Designing a minibinder for an NADH:ubiquinone oxidoreductase subunit

A binder at this site must deal with a surface where oily and charged side chains lie close together across strands, helices and loops. Covering nonpolar groups is generally favorable, while taking a charge out of water is costly unless it finds a partner. The target is the NADH:ubiquinone oxidoreductase 30kDa subunit domain-containing protein from Nitrososphaerota, and the binder is a helical protein of 85 residues.

Target sequence: MTWERLRKIIDDVKEKFGEDLVREVYVEGKIAKIVVKKEFIVEVARYLRDTHGFDHVKGVTGVDLSRLREGGGPYIEVLYHLGSLEDQELNDVILNISVLLDIENPTVSSLYSIWPSVEFHEREVYDMLGVIFNGHPKLERILLPEYWMDIPPLRKEYKVPGRE

Starting binder: GKRKKKLLKELKKIIKKSVKKAAKKYGKLKEEPLEVLLDQLEDDAEFMAENFDADNEKQVKYAKKQAKYIAHKQYRAYEQAFRFH

Predicted starting complex, target first:
């Protein structure tokens, strides 16, 4: 059952890095979420890719927690929605890894070096929430003058020309 | 201008419709996270309406497509962020 493997993966990550660096939020069936200290996000990401076969990022999104009256805080949360294309046991699994960024300085290392497919997704978060991804090859606005007619991902994947 | 105000109105309608569809697909958000999500999406719509050329049909079509995409993506993110709270 994939839920057992995901539980084992999360337990392994917590043991490898320690609960000071990796905090489990939930593990439920085919979906899990952990929060990682931003200084270690690249190392944790590389470990998940190399040791546990997370070779695919389904998306990167941001959440402005400072707009919440309760349960939030002065943070922007960036979530990476991880999966695997090559490991059939993980085919329908989503592992969310997230970082909490100080809203007054929302900066984190880009995961482009781990998964080049995050390039566009990280630009979207930069564009919408102002998160700076250090080491991103082309961190530029994408909502203008960007143009694409359809949503099919791979055939219509388009690297957004920069706005500076 | 009149065309920028029209585009903003259309983007807001698309956002509301897309959020309803996302709720059916991903599950219900609690009231406060949903309220914050919608406020954030309106800021995105205002950004797009201000920065896209409302007289350019290709840019208008792209802005509408982005509004659908962003609304769906952000709803999913909020649901996953606040699941089991």
């Amino acid at each position: 059952m994939t839920w057992e493997r995901l539980r084992k993966i999360i337990d392994d990550v917590k043991e490898k890095f320690g609960e000071d660096l990796v905090r489990e939020v939930y593990v439920e069936g085919k979906i899990a979420k952990i929060v990682v200290k931003k200084e270690f996000i690249v190392e944790v990401a590389r470990y998940l890719r190399d040791t546990h076969g997370f070779d695919h990022v389904k998306g990167v999104t941001g959440v402005d927690l400072s707009r919440l009256r309760e349960g939030g805080g002065p943070y922007i949360e960036v979530l990476y929605h991880l999966g695997s294309l090559e490991d059939q046991e993980l085919n329908d699994v989503i592992l969310n890894i997230s970082v909490l960024l100080d809203i007054e300085n929302p900066t984190v290392s880009s995961l482009y070096s781990i998964w080049p497919s995050v390039e566009f997704h990280e630009r979207e978060v930069y564009d919408m929430l102002g998160v700076i991804f250090n080491g991103h090859p082309k961190l530029e606005r994408i909502l203008l003058p960007e143009y694409w007619m359809d949503i099919p991902p791979l055939r219509k994947e388009y690297k957004v020309p920069g706005r500076e | 201008g009149k065309r920028k105000k029209k585009l903003l109105k259309e983007l807001k309608k698309i956002i509301k419709k897309s959020v309803k569809k996302a709720a059916k697909k991903y599950g219900k958000l609690k009231e406060e996270p949903l309220e914050v999500l919608l406020d954030q999406l309106e800021d995105d719509a205002e950004f797009m309406a201000e920065n896209f050329d409302a007289d350019n049909e290709k840019q208008v079509k792209y802005a509408k497509k982005q509004a659908k995409y962003i609304a769906h993506k952000q709803y999913r993110a909020y649901e996953q962020a606040f699941r089991f709270h």

All structures and binding outcomes here come from a predictive model, and none is measured. Each variant is made from the template, meaning the best design so far, and compared with it. Mutations are always in the binder.

1. What does Phe82Asn do? Result: The variant scores below the template. Phe82, on binder helix 3, rests against the target's Val63, Leu65 and Leu68. A small polar amide probably suits this oily cluster poorly, though the model cannot place the variant reliably.

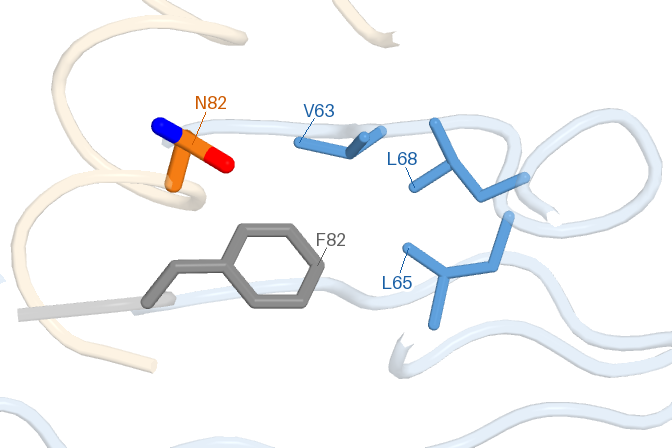
Phe82Asn, with the old side chain gray, the new one orange, and target residues Val63, Leu65 and Leu68 blue. These views use one predicted model apiece and draw its polar contacts as dashes; the description keeps to bonds found in a majority of the models.

2. How does Ala81Glu fare? Result: Predicted affinity is lower. Ala81, on helix 3, touches target Leu79 and hydrogen bonds through its backbone to target Lys33. The variant has no dependable binding geometry, but glutamate may be too large or too polar here.

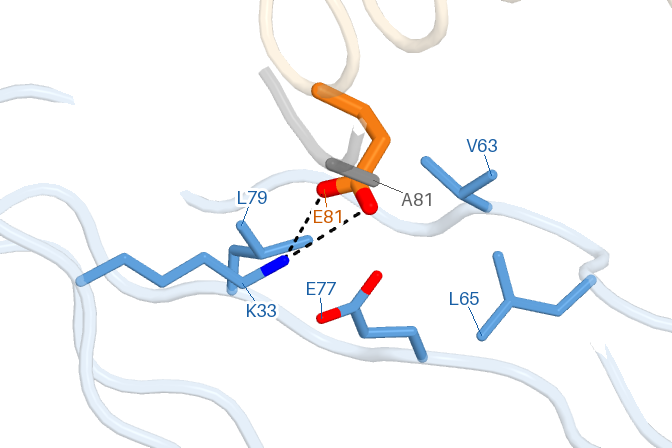
Ala81Glu beside target Lys33, Val63, Leu65, Glu77 and Leu79.

3. What follows from Pro33Asp with Phe82Leu? Result: The pair comes out behind in the prediction. Pro33, on helix 2, only grazes target Leu68, whereas Phe82 covers the oily cluster. Leucine offers less surface than phenylalanine, but with two mutations and an uncertain placement, neither can be blamed alone.

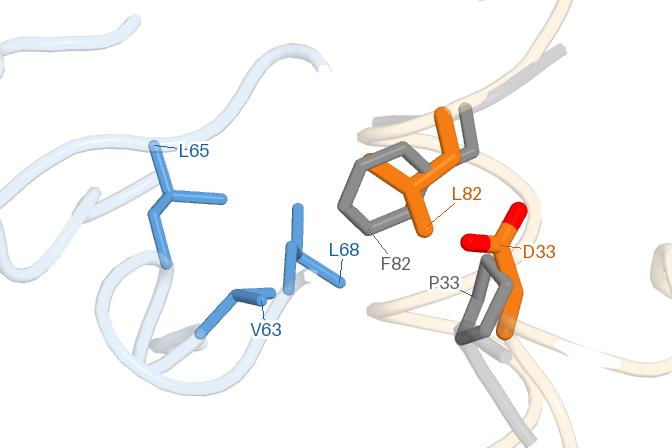
Pro33Asp and Phe82Leu with target Val63, Leu65 and Leu68.

4. What about Tyr69Arg with Ala77Val? Result: There is a large predicted loss. Both sit on helix 3, where Tyr69 has no consistent partner and Ala77 lies against target Thr61. Branched valine might crowd that spot, or the new charge might be unwelcome. The variant's position is too uncertain to tell.

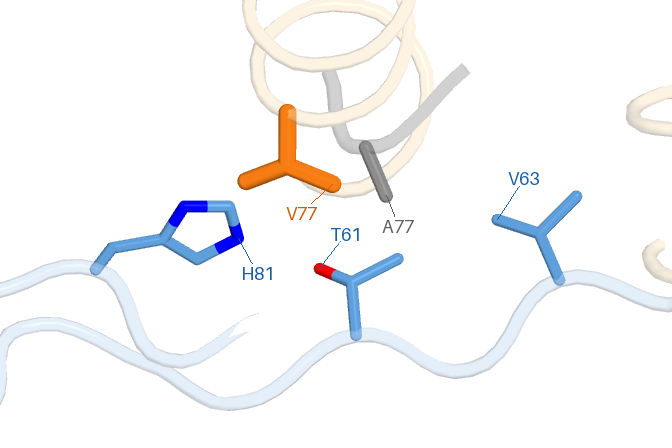
Ala77Val near target Thr61, Val63 and His81.

5. What is the effect of Asp44Phe? Result: It scores far above the template and replaces it. On helix 2, aspartate touches target Met128, while phenylalanine also reaches target Pro153 and Leu154. Trading a charge for a ring on this nonpolar patch probably explains the gain. The binder also shifts: its Tyr62 and Gln66 leave target Trp148, Tyr62 hydrogen bonds to the backbone of target Leu143, and its Arg76 meets target His81.

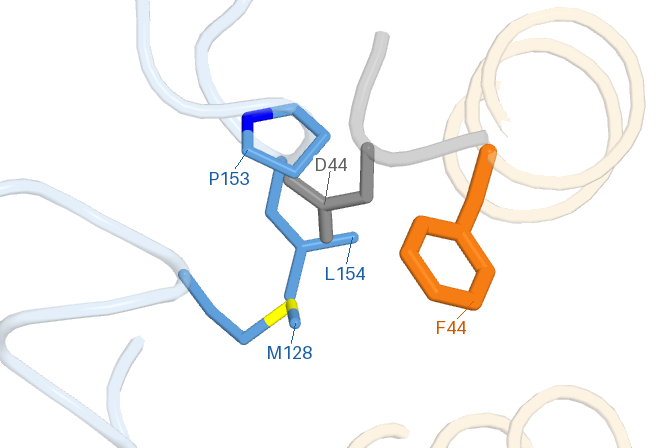
Asp44Phe with target Met128, Pro153 and Leu154.

6. How does Phe47Leu compare? Result: Predicted affinity is higher, and the mutation is carried forward. This helix 2 position keeps the target's Trp148, Pro153 and Tyr158 as partners but gives up Leu144. Leucine may fit the space more comfortably, although the contacts alone do not explain the gain.

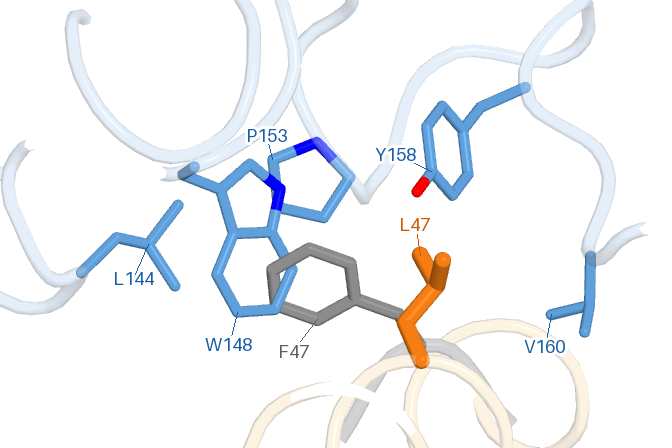
Phe47Leu among target Leu144, Trp148, Pro153, Tyr158 and Val160.

7. What happens with Gln80Met? Result: The prediction is about level, so the template stays. On helix 3, glutamine hydrogen bonds to the target's His81 and Asn96. Methionine loses those bonds but still touches both residues and adds target Ile31 and Ile94. The extra nonpolar contact may offset the lost bonds.

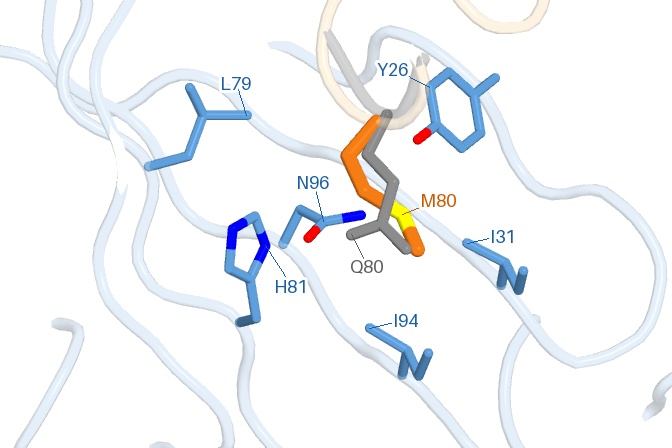
Gln80Met with target Tyr26, Ile31, His81, Ile94 and Asn96.

8. What do Glu32Pro and Phe82Ile do together? Result: The variant falls far behind in the prediction. On helix 2, Glu32 forms a salt bridge with target Arg69 and hydrogen bonds to the nearby backbone, all of which proline loses. Ile82 only brushes target Leu68, and the salt bridge from binder Asp43 to target Arg67 also disappears. Either mutation could be responsible.

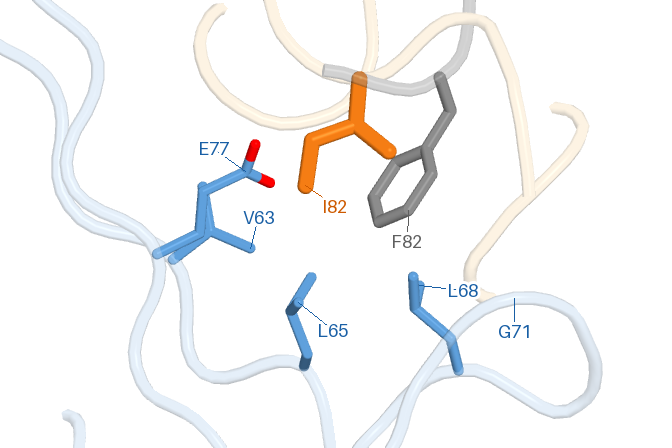
Phe82Ile near target Val63, Leu65 and Leu68.

9. How do Glu32Tyr and Ala81Leu fare? Result: By the model, the variant is much less likely to bind. Tyr32 stays against target Arg69 but cannot form a salt bridge. Leu81 touches target Val63 instead of Leu79, while binder Phe82 loses Val63. The larger side chain may displace its neighbor, though its effect is not isolated.

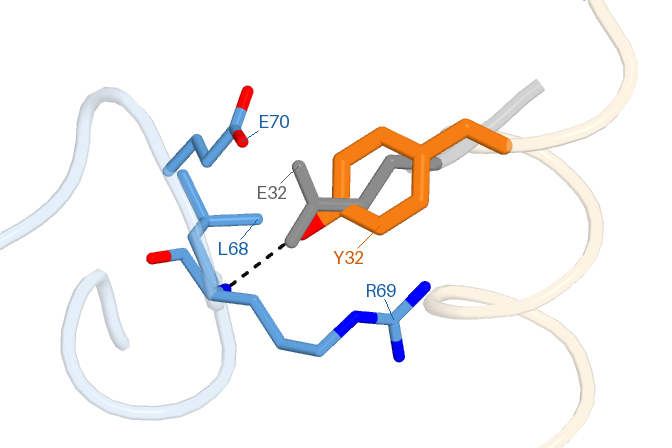
Glu32Tyr beside target Leu68, Arg69 and Glu70.

10. What comes of Glu46Arg with Phe82Asn? Result: Predicted affinity is far lower. Arg46, on helix 2, keeps contact with target Val160 but brings a positive charge close to target Arg163. Asn82 lets go of the oily cluster. Its loss in variant 1 suggests that it contributes here, perhaps alongside charge repulsion.

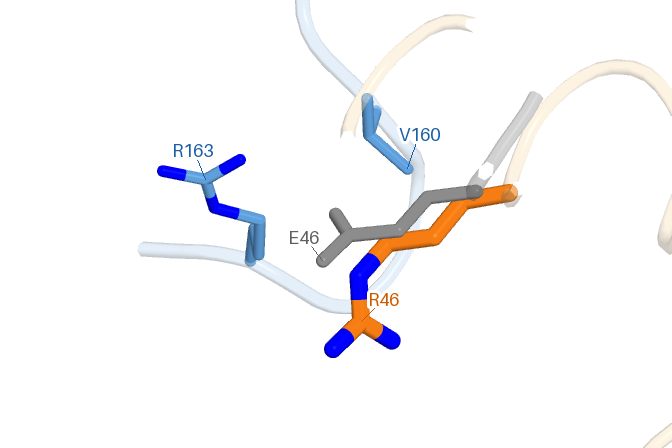
Glu46Arg with target Val160 and Arg163.

11. What about Gln80Tyr with Arg83Leu? Result: This variant scores below the template. Tyr80 touches the same target side chains as methionine does in variant 7, but also loses the backbone hydrogen bond to target Tyr26. In the binder's tail, Leu83 keeps target Tyr26 and drops Ile31, while binder Phe84 leaves target Glu28. These losses may add up.

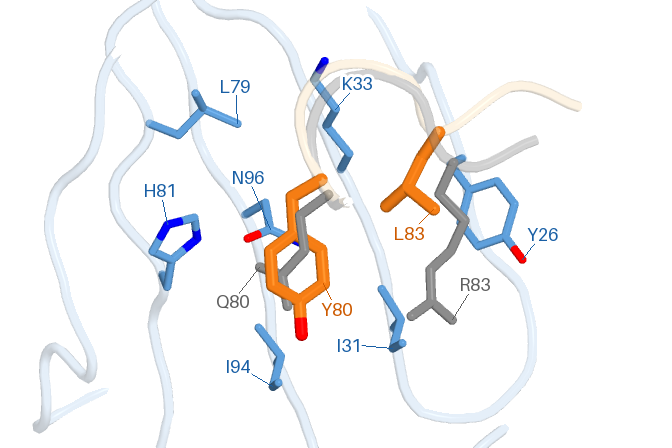
Gln80Tyr and Arg83Leu near target Tyr26, Ile31, His81, Ile94 and Asn96.

12. How does Glu35Gln with Leu47Trp compare? Result: The pair brings a predicted loss. Neutral Gln35, on helix 2, gives up a salt bridge to target Arg69. Trp47 adds contact with target Leu144 and a hydrogen bond to target Tyr158, yet binder Asn51 loses target Trp148. Bulk at position 47 may be a drawback, consistent with variant 6, but the missing charge could also matter.

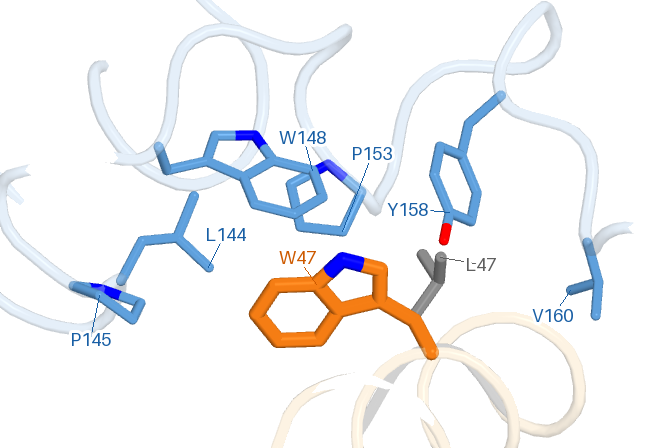
Leu47Trp among target Leu144, Trp148, Pro153 and Tyr158.

13. What follows from Glu35Asp with Phe82Trp? Result: The variant scores far below the template. The shorter Asp35 no longer pairs with target Arg69. Trp82 keeps the target's Leu65 and Leu68 but misses Val63, suggesting that ring shape matters. This variant cannot separate the two effects.

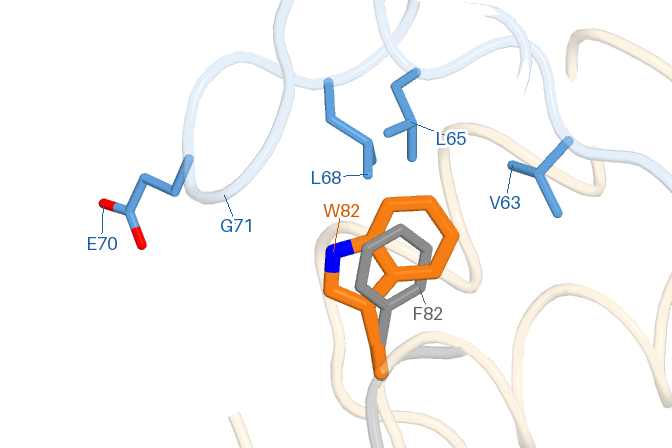
Phe82Trp with target Val63, Leu65 and Leu68.

14. What do Tyr62Trp and Ala77Gly do? Result: Predicted affinity is essentially unchanged, and neither is kept. On helix 3, Trp62 loses the hydrogen bond to the backbone of target Leu143, and Gly77 only skims target Thr61. The binder shifts so that its Phe44 reaches the target's Leu143 and Leu144, which may compensate.

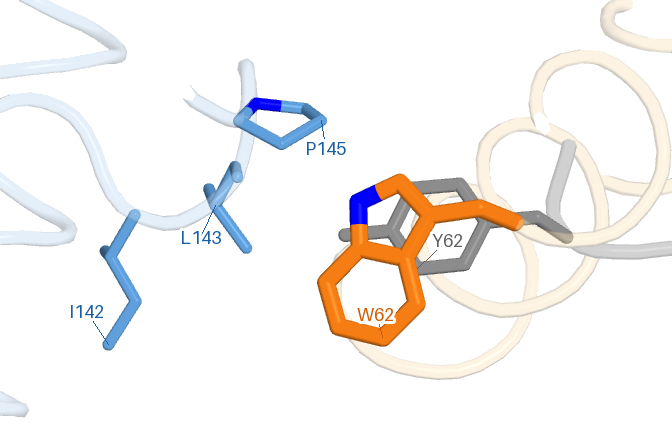
Tyr62Trp beside target Ile142, Leu143 and Pro145.

15. How do Val36Ala and Arg76Phe fare? Result: They come out ahead in the prediction, and both enter the template. Ala36, on helix 2, retains valine's contacts with target Arg67 and Leu68. Phe76, on helix 3, loses target Lys58 but stays against target His81, and binder Met48 gains target Trp148. A neutral ring may suit the histidine better than arginine does, although neither mutation is tested alone.

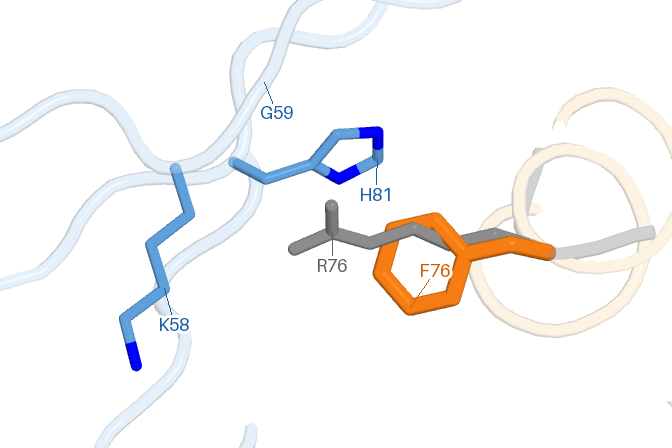
Arg76Phe with target Lys58, Gly59 and His81.

16. What happens with Pro33Ile and Gln66Leu? Result: There is a predicted gain, and the variant becomes the template. Position 33 still only grazes target Leu68. On helix 3, Leu66 settles against target Leu143, which glutamine hardly reaches. That nonpolar pairing is a plausible cause, though not an isolated one. Elsewhere, binder Phe44 regains target Met128, lost in variant 15, and binder Glu32 loosens from target Arg69.

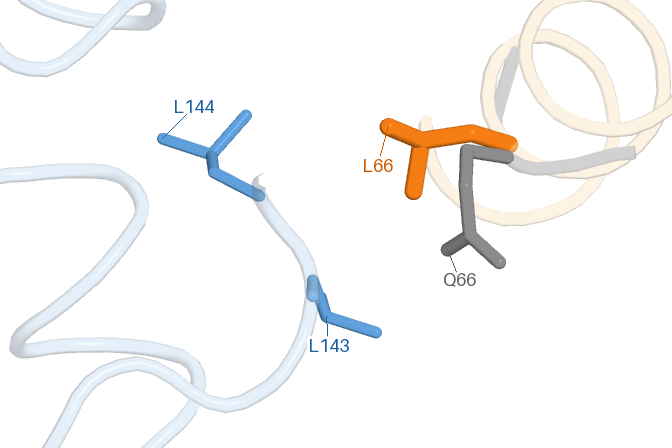
Gln66Leu near target Leu143 and Leu144.

17. What is the effect of Glu35Asp with Leu66Ile? Result: The variant scores about level with the template, which stays. Asp35 loses the salt bridge to target Arg69, and Ile66 makes only faint contact with target Leu143. New contacts, including binder Leu47 with target Ile151, may compensate. Tolerance of Glu35Asp here points toward Phe82Trp as the main problem in variant 13.

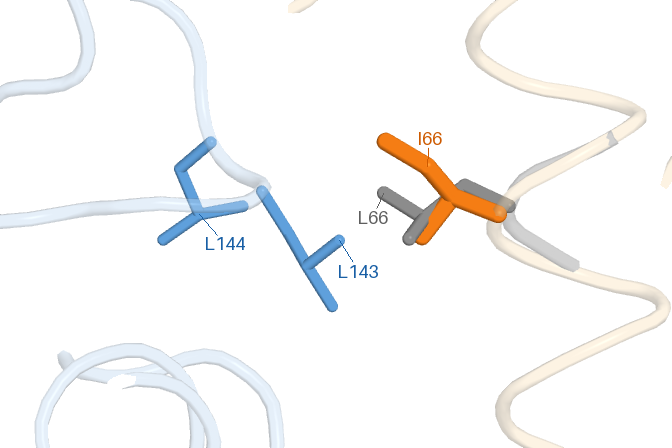
Leu66Ile near target Leu143 and Leu144.

18. What does Ile33Tyr do? Result: The prediction hardly moves, and isoleucine is retained. Tyrosine rests against target Leu68, which isoleucine only brushes, but the added contact appears to contribute little.

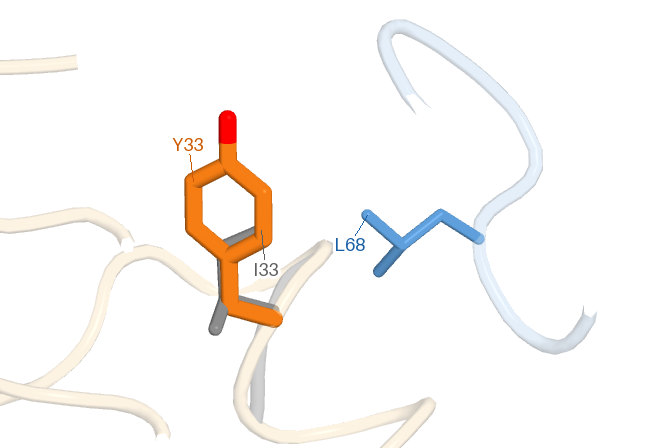
Ile33Tyr beside target Leu68.

The best design overall is variant 16, with predicted affinity far above that of the start. It carries Pro33Ile, Val36Ala, Asp44Phe, Phe47Leu, Gln66Leu and Arg76Phe.

Final binder: GKRKKKLLKELKKIIKKSVKKAAKKYGKLKEEILEALLDQLEDFAELMAENFDADNEKQVKYAKKLAKYIAHKQYFAYEQAFRFH

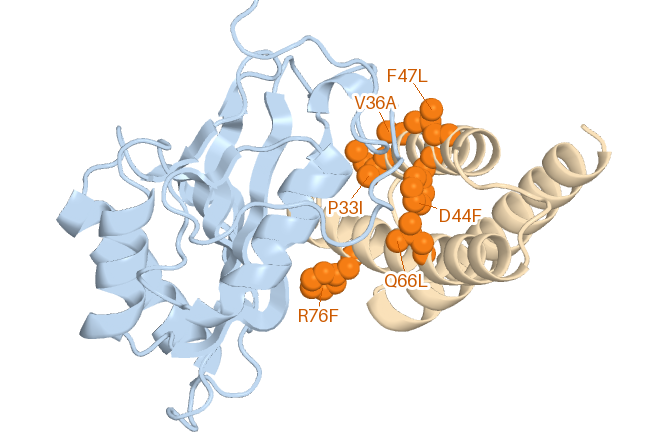
The final complex, with the target pale blue, the binder pale orange, and side chains that differ from the start as orange spheres.

The predictions favor a binder that covers this target's nonpolar patches with side chains of suitable shape. The clearest evidence supports phenylalanine at binder position 44, against target Met128, Pro153 and Leu154; leucine at 47, against target Trp148 and Pro153; and phenylalanine at 82, against target Val63, Leu65 and Leu68. Binder Leu66 against target Leu143 and binder Phe76 against target His81 also appear favorable, though each is introduced with a second mutation.

Polar contacts surround these patches in the final model. The binder's Glu35, Asp39 and Asp43 pair with target arginines, its Lys73 pairs with target Glu124, and its Gln80 hydrogen bonds to target Asn96, although methionine serves about equally well at 80.

The predictions disfavor aspartate at binder position 44 and large rings at 47. Every variant that replaces Phe82 or enlarges Ala77 or Ala81 also scores below its template, often with another mutation present, so the safer modelled choice is to keep that ring and leave those two positions small.